Researcher: How does a binder grip a hollow lined with aromatic and aliphatic side chains, yet edged with charges and exposed backbone? That is the problem at this site on a peptidyl-prolyl cis-trans isomerase, and our binder is a nanobody.

Target: MNGMKVETLKQGSGEESKNGDTVNVHYTGTLEDGTKFDSSVDRNQPFSFTLGAGQVIKGWDLGVLGMKIGEKRKLTIPSDLGYGSTGTPGGPIPPNATLIFEVELLGINN

Starting nanobody: QVQLVETGGGLVQPGGSLKLSCAASGSTIRFYNMGWYRQAPGKQRELVATMFYGGTTYSEDSVKGRFTISRDNAKNTVYLQMNSLKPEDTAVYYCNAKPGAIALEGYWGQGTQVTVSS

Modeller: None of these binders has been made or assayed, so every structure and binding effect is a prediction. Numbering runs sequentially along each chain, with no antibody scheme. The nanobody's CDR3 reaches into the hollow, while CDR2 rests on the target's loop around Pro89.

Researcher: Binder Ala103, in CDR3, lies against target Phe47. Would Ala103 to Ser make the binder better?

Modeller: Probably not; it looks unchanged, so Ala stays. Ser only grazes target Phe47, Gln55, Val56 and Tyr83, and its hydroxyl seems to find no useful partner.

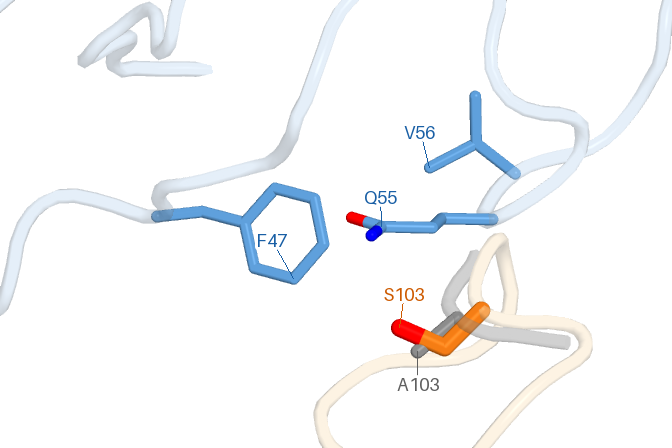
Ala103 to Ser near target Phe47, Gln55 and Val56, with the old side chain gray, the new one orange and target residues blue. These views use one predicted model apiece and draw its polar contacts as dashes; the description keeps to bonds found in a majority of the models.

Researcher: Binder Ala101 hydrogen-bonds through its backbone to target Asp38 and Tyr83, and Ile102 sits among target Tyr27, Phe47, Val56, Ile57, Trp60 and Phe101. With Ala101 to Leu and Ile102 to Val, which way would binding move?

Modeller: Upward, most likely, and both are carried forward. Leu keeps those bonds and adds target Phe37 and Pro92. Val touches fewer pocket residues, but its backbone bonds to target Ile57 and Tyr83. Added nonpolar contact and a reseated backbone could each contribute.

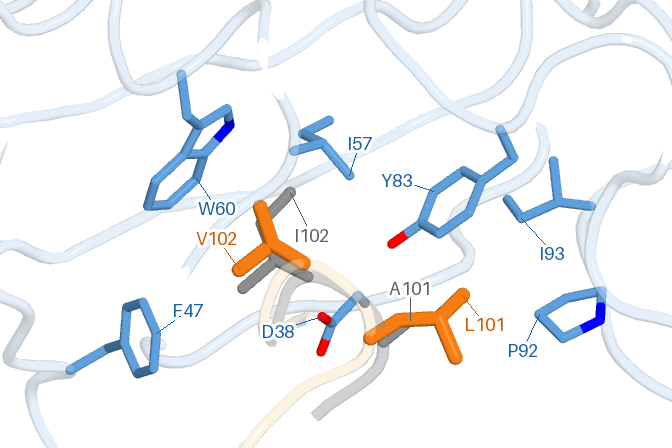
Ala101 to Leu and Ile102 to Val, with target Asp38, Ile57, Trp60, Tyr83 and Pro92.

Researcher: Binder Leu101 now meets target Phe37, Asp38 and Pro92, and Ala103 meets Phe47. Would a mutant with Leu101 to Val and Ala103 to Glu bind more weakly or more strongly?

Modeller: More weakly, the prediction says. Val trades target Pro92 for Tyr83 and Ile93, and Glu only brushes Phe47 and its neighbours. Either substitution could be responsible.

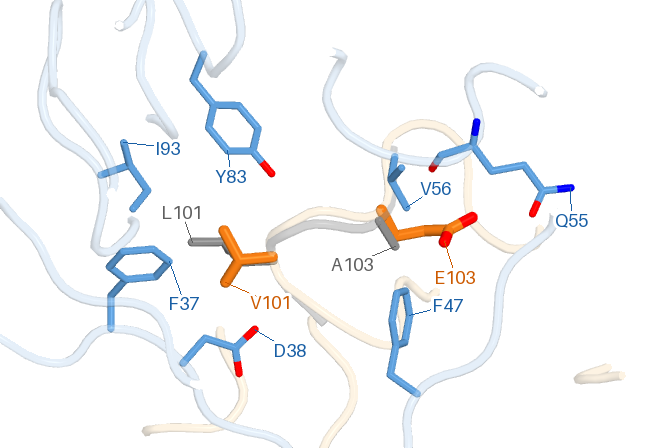
Leu101 to Val and Ala103 to Glu, with target Phe37, Asp38, Phe47, Tyr83 and Ile93.

Researcher: In CDR2, binder Phe52 covers target Thr88, Gly90, Gly91 and Pro92. Does binding rise after Phe52 to Leu?

Modeller: No, it is predicted to fall. Leu retains only Pro92. Glycines leave the loop's backbone exposed, and a flat ring probably covers that surface better than a branched chain.

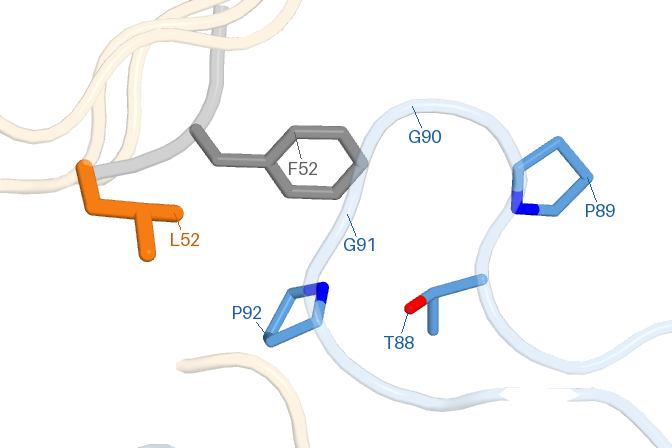
Phe52 to Leu beside the target loop from Thr88 to Pro92.

Researcher: Next door, binder Tyr53 leans on target Arg43. Does Tyr53 to Phe leave the target bound more firmly?

Modeller: No, just as firmly in the model, so Tyr stays. Phe makes no lasting contact, which suggests that touching Arg43 from here is worth little.

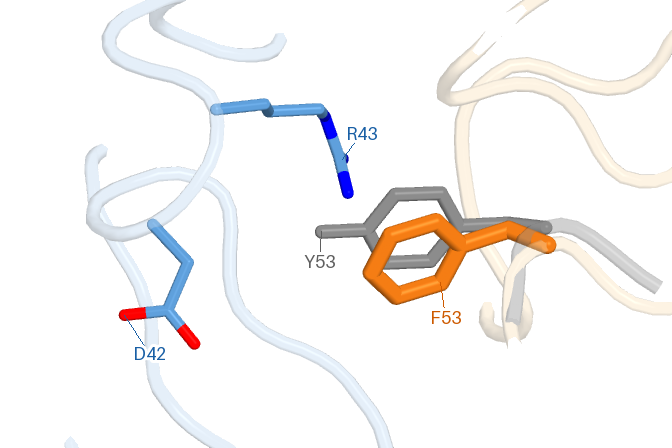
Tyr53 to Phe near target Asp42 and Arg43.

Researcher: Binder Tyr58, also in CDR2, rests on target Pro89 and Gly90. Would Tyr58 to Arg be an improvement?

Modeller: Probably not; it looks worse. Arg keeps Pro89 but loses Gly90. This uncharged turn offers no acidic partner and presumably suits a ring better.

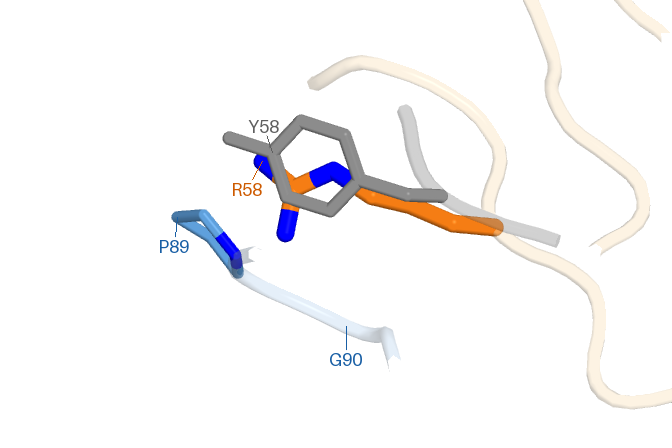
Tyr58 to Arg beside target Pro89 and Gly90.

Researcher: Binder Ala103 still touches target Phe47. If the best design so far acquires Ala103 to Asp, where does binding go?

Modeller: Upward, most likely, so Asp is kept. It too touches only Phe47, with no salt bridge, while binder Phe52 gains target Pro89 and other CDR2 contacts slip. The contacts don't explain the gain.

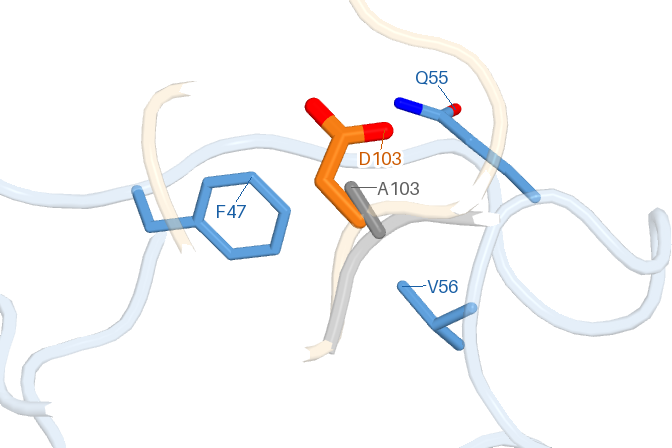
Ala103 to Asp near target Phe47, Gln55 and Val56.

Researcher: Binder Val102 is enclosed by target Phe47, Ile57, Trp60 and Phe101. Would Val102 to Asp bind more weakly or more strongly?

Modeller: Far more weakly, by prediction. The pose shifts, and Asp ends up against target Thr88, without the pocket contacts or backbone bonds. Burying a carboxylate among nonpolar groups probably costs too much lost hydration.

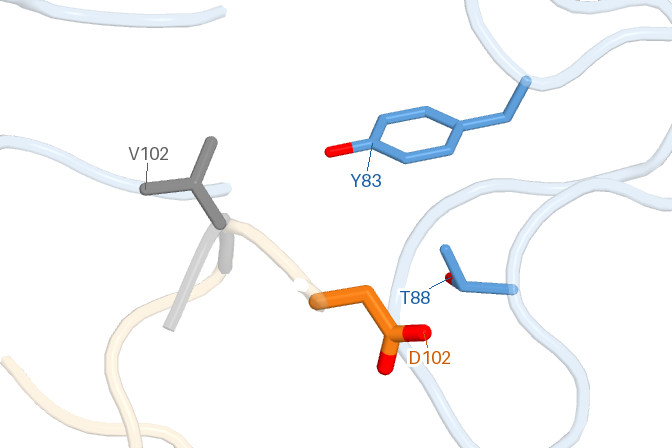
Val102 to Asp with target Tyr83 and Thr88, the old binder laid onto the new pose.

Researcher: In the best design so far, binder Leu101 reaches target Phe37, Asp38, Thr88, Pro92 and Ile93. Does binding rise after Leu101 to Ala?

Modeller: No, predicted binding falls sharply. The backbone bonds survive, but Ala loses Thr88, Pro92 and Ile93. Leu's side chain therefore seems to matter in its own right.

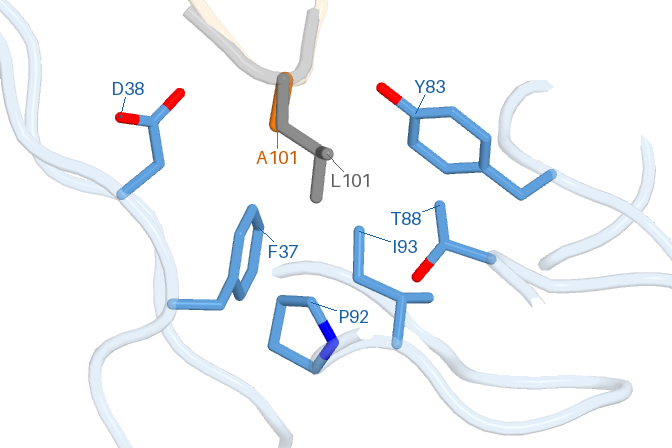
Leu101 to Ala among target Phe37, Asp38, Thr88, Pro92 and Ile93.

Researcher: Binder Phe52 lies on the target's Pro89 loop, Pro99 meets Arg43 and Phe47, Val102 fills the pocket, and Leu104 lines Gln55 to Ile57. Do Phe52 to Trp, Pro99 to Gly, Val102 to Ile and Leu104 to Met together give a firmer hold?

Modeller: No, a looser one is expected. Trp adds a hydrogen bond to target Pro89's backbone, and Met keeps Leu's contacts. Gly loses target Phe47 and may loosen CDR3, while Ile touches more of the pocket but lacks the Ile57 bond. No single substitution can be blamed.

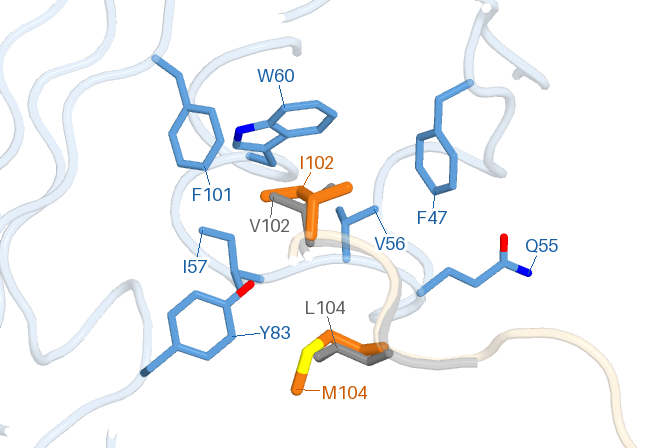
Val102 to Ile and Leu104 to Met, with target Phe47, Gln55, Val56, Ile57 and Trp60.

Researcher: Binder Gly100 skims target Tyr27, Asp38 and Arg43, and Asp103 touches Phe47. Would Gly100 to Trp with Asp103 to Lys make the binder better?

Modeller: Probably not; it looks much worse. Trp spreads over target Tyr27, Ser40, Arg43, Gln45 and Phe47, and Lys keeps Phe47, but CDR2 loses several contacts with the Pro89 loop. The bulk, the charge reversal or both may be the cause.

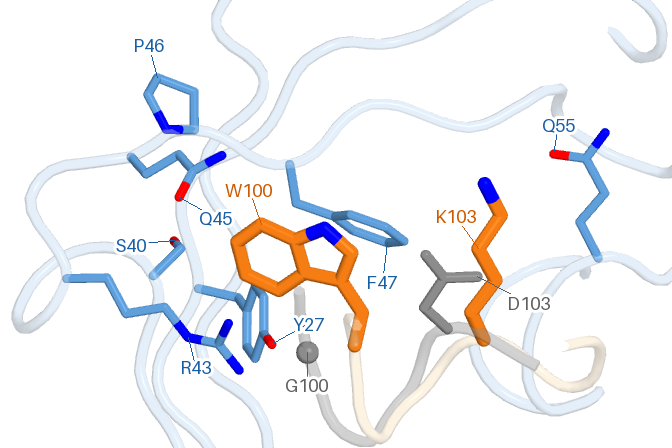
Gly100 to Trp and Asp103 to Lys, with target Tyr27, Ser40, Arg43, Gln45 and Phe47.

Researcher: Suppose binder Asp103, against target Phe47, changes alone. Which way would Asp103 to Ser move binding?

Modeller: Downward, most likely. Ser still touches Phe47, while binder Phe52 loses target Pro89. That fits Ser resembling Ala earlier, though Asp's advantage may be indirect.

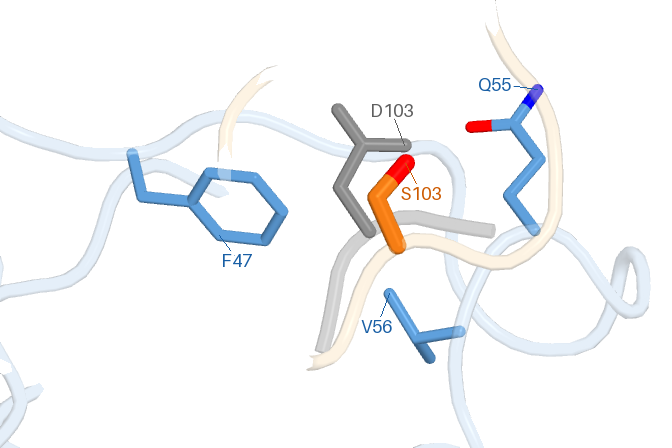
Asp103 to Ser near target Phe47, Gln55 and Val56.

Researcher: Binder Leu101 spans target Phe37 and the loop from Thr88 to Ile93. Would Leu101 to Val, by itself, bind more weakly or more strongly?

Modeller: More weakly, most likely. Val keeps the backbone bonds and touches target Asp38, Tyr83 and Ile93, but loses Phe37, Thr88 and Pro92. Like Ala, it seems too short to span the gap.

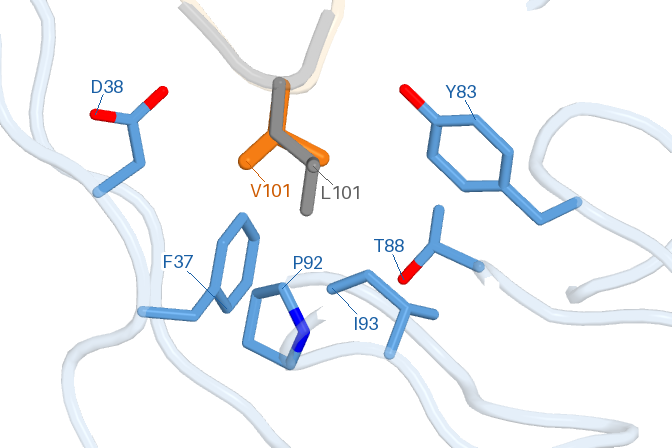
Leu101 to Val among target Phe37, Asp38, Tyr83, Pro92 and Ile93.

Researcher: Binder Phe31, in CDR1, touches target Arg43, Phe52 covers Thr88 to Gly91, Tyr53 now has no stable partner, and Gly100 skims Tyr27. Does binding rise after Phe31 to Leu, Phe52 to Tyr, Tyr53 to Phe and Gly100 to Ser?

Modeller: Yes, it is predicted to rise, and all four are kept. Leu31 and Phe53 both touch target Arg43. Tyr52 preserves the ring contacts and hydrogen-bonds to target Pro89's backbone, while Ser100 bonds to target Tyr27 and touches Phe47. The new bonds plausibly help, but neither is isolated.

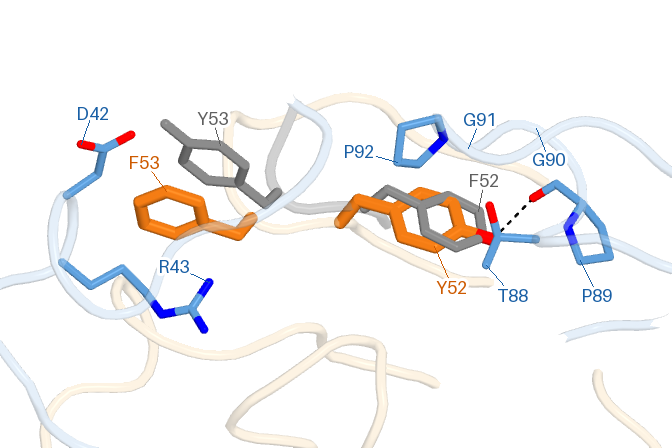
Phe52 to Tyr and Tyr53 to Phe, with target Arg43 and the loop from Thr88 to Pro92.

Researcher: Binder Val102 now contacts target Phe47, Val56, Ile57, Trp60 and Phe101. Does Val102 to Leu hold the target more firmly?

Modeller: No, less firmly in the model. Leu reaches target Tyr27 but loses Val56 and the backbone bond to Ile57, and binder residues 100 and 101 shed contacts. The longer side chain may keep CDR3 from seating as closely.

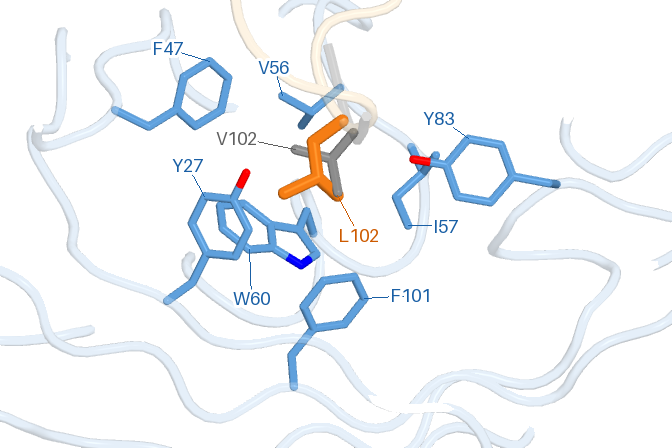
Val102 to Leu among target Tyr27, Phe47, Val56, Ile57, Trp60 and Phe101.

Researcher: Binder Tyr52 and Tyr58 rest on the target's Pro89 loop, Leu101 bonds to Asp38 and Tyr83, and Leu104 pairs backbones with Gln55. Would Tyr52 to Ile, Tyr58 to Gln, Leu101 to Pro and Leu104 to Arg improve matters?

Modeller: Probably not; it looks far worse. No reliable binding arrangement emerges, so new contacts can't be read. Removing both rings, losing a backbone NH to proline and putting charge on a nonpolar patch could all contribute.

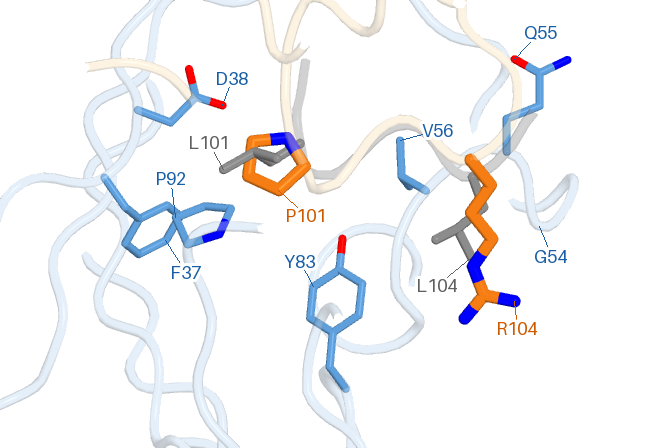
Leu101 to Pro and Leu104 to Arg, with target Phe37, Asp38, Gln55, Val56 and Tyr83.

Researcher: Binder Arg30, in CDR1, has no consistent target contact. Which way would Arg30 to Ser move binding?

Modeller: Probably nowhere; it stays flat, and Arg remains. Ser finds no partner either, as expected for a position off the interface.

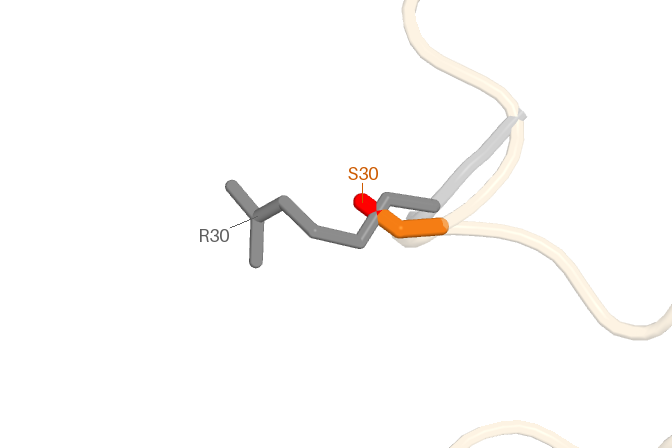
Arg30 to Ser, with no target residue close enough to draw.

Researcher: Binder Asn33, also in CDR1, likewise makes no lasting contact. Would Asn33 to Leu bind more weakly or more strongly?

Modeller: More strongly, most likely, and it is kept. Leu has no steady contact itself, but binder Leu31 gains target Gln45, Tyr52 gains Pro92 and Phe53 gains Asp38, while Leu101 loses Pro92. It may act by repositioning neighbouring loops.

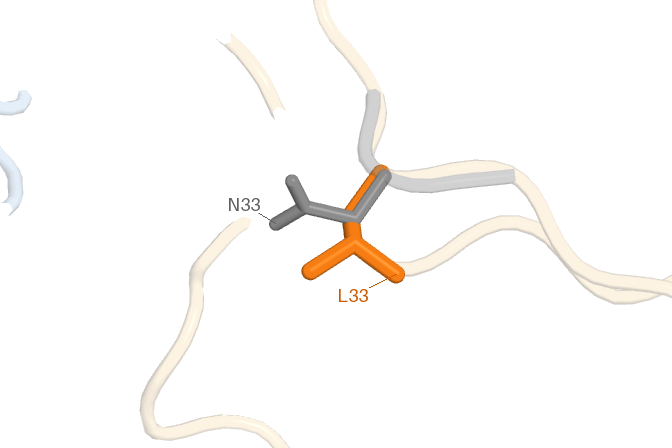
Asn33 to Leu, with no target residue close enough to draw.

Researcher: Which design comes out best overall?

Modeller: That last mutant, predicted to bind far better than the start, with a confidently modelled interface. It carries Leu31, Leu33, Tyr52, Phe53, Ser100, Leu101, Val102 and Asp103.

Final nanobody: QVQLVETGGGLVQPGGSLKLSCAASGSTIRLYLMGWYRQAPGKQRELVATMYFGGTTYSEDSVKGRFTISRDNAKNTVYLQMNSLKPEDTAVYYCNAKPSLVDLEGYWGQGTQVTVSS

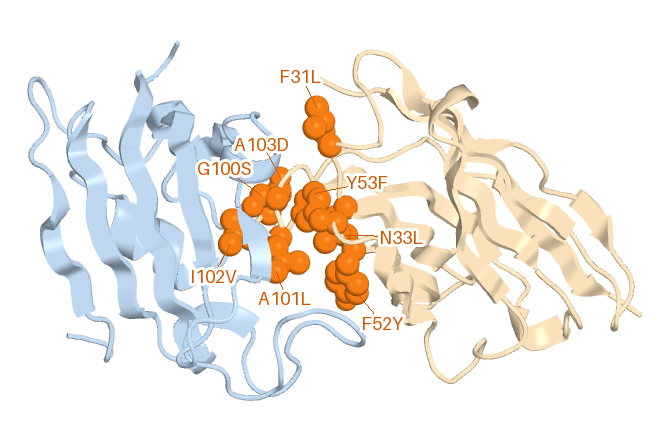
The final complex, with the target pale blue, the binder pale orange and side chains that differ from the start as orange spheres.

Researcher: So what does this target want from a binder?

Modeller: The predictions favor a CDR3 that combines nonpolar fit with backbone hydrogen bonds. That means a compact Val at binder position 102 in the Trp60 pocket, and a Leu at 101 long enough to bridge target Phe37 and the Pro89 loop. Binder Leu104, never changed alone, lies along target Gln55 to Ile57. Aromatic rings at binder 52 and 58 suit the glycine- and proline-rich loop. Asp103 and Leu33 are favored for less evident reasons, and Ser100 and the Tyr52 hydroxyl only as part of a group.

The predictions argue against charge or Leu at 102, shorter side chains at 101, and giving up either of those rings. Extra contacts alone are no guide, since mutants with bulkier residues can touch more and still fare worse.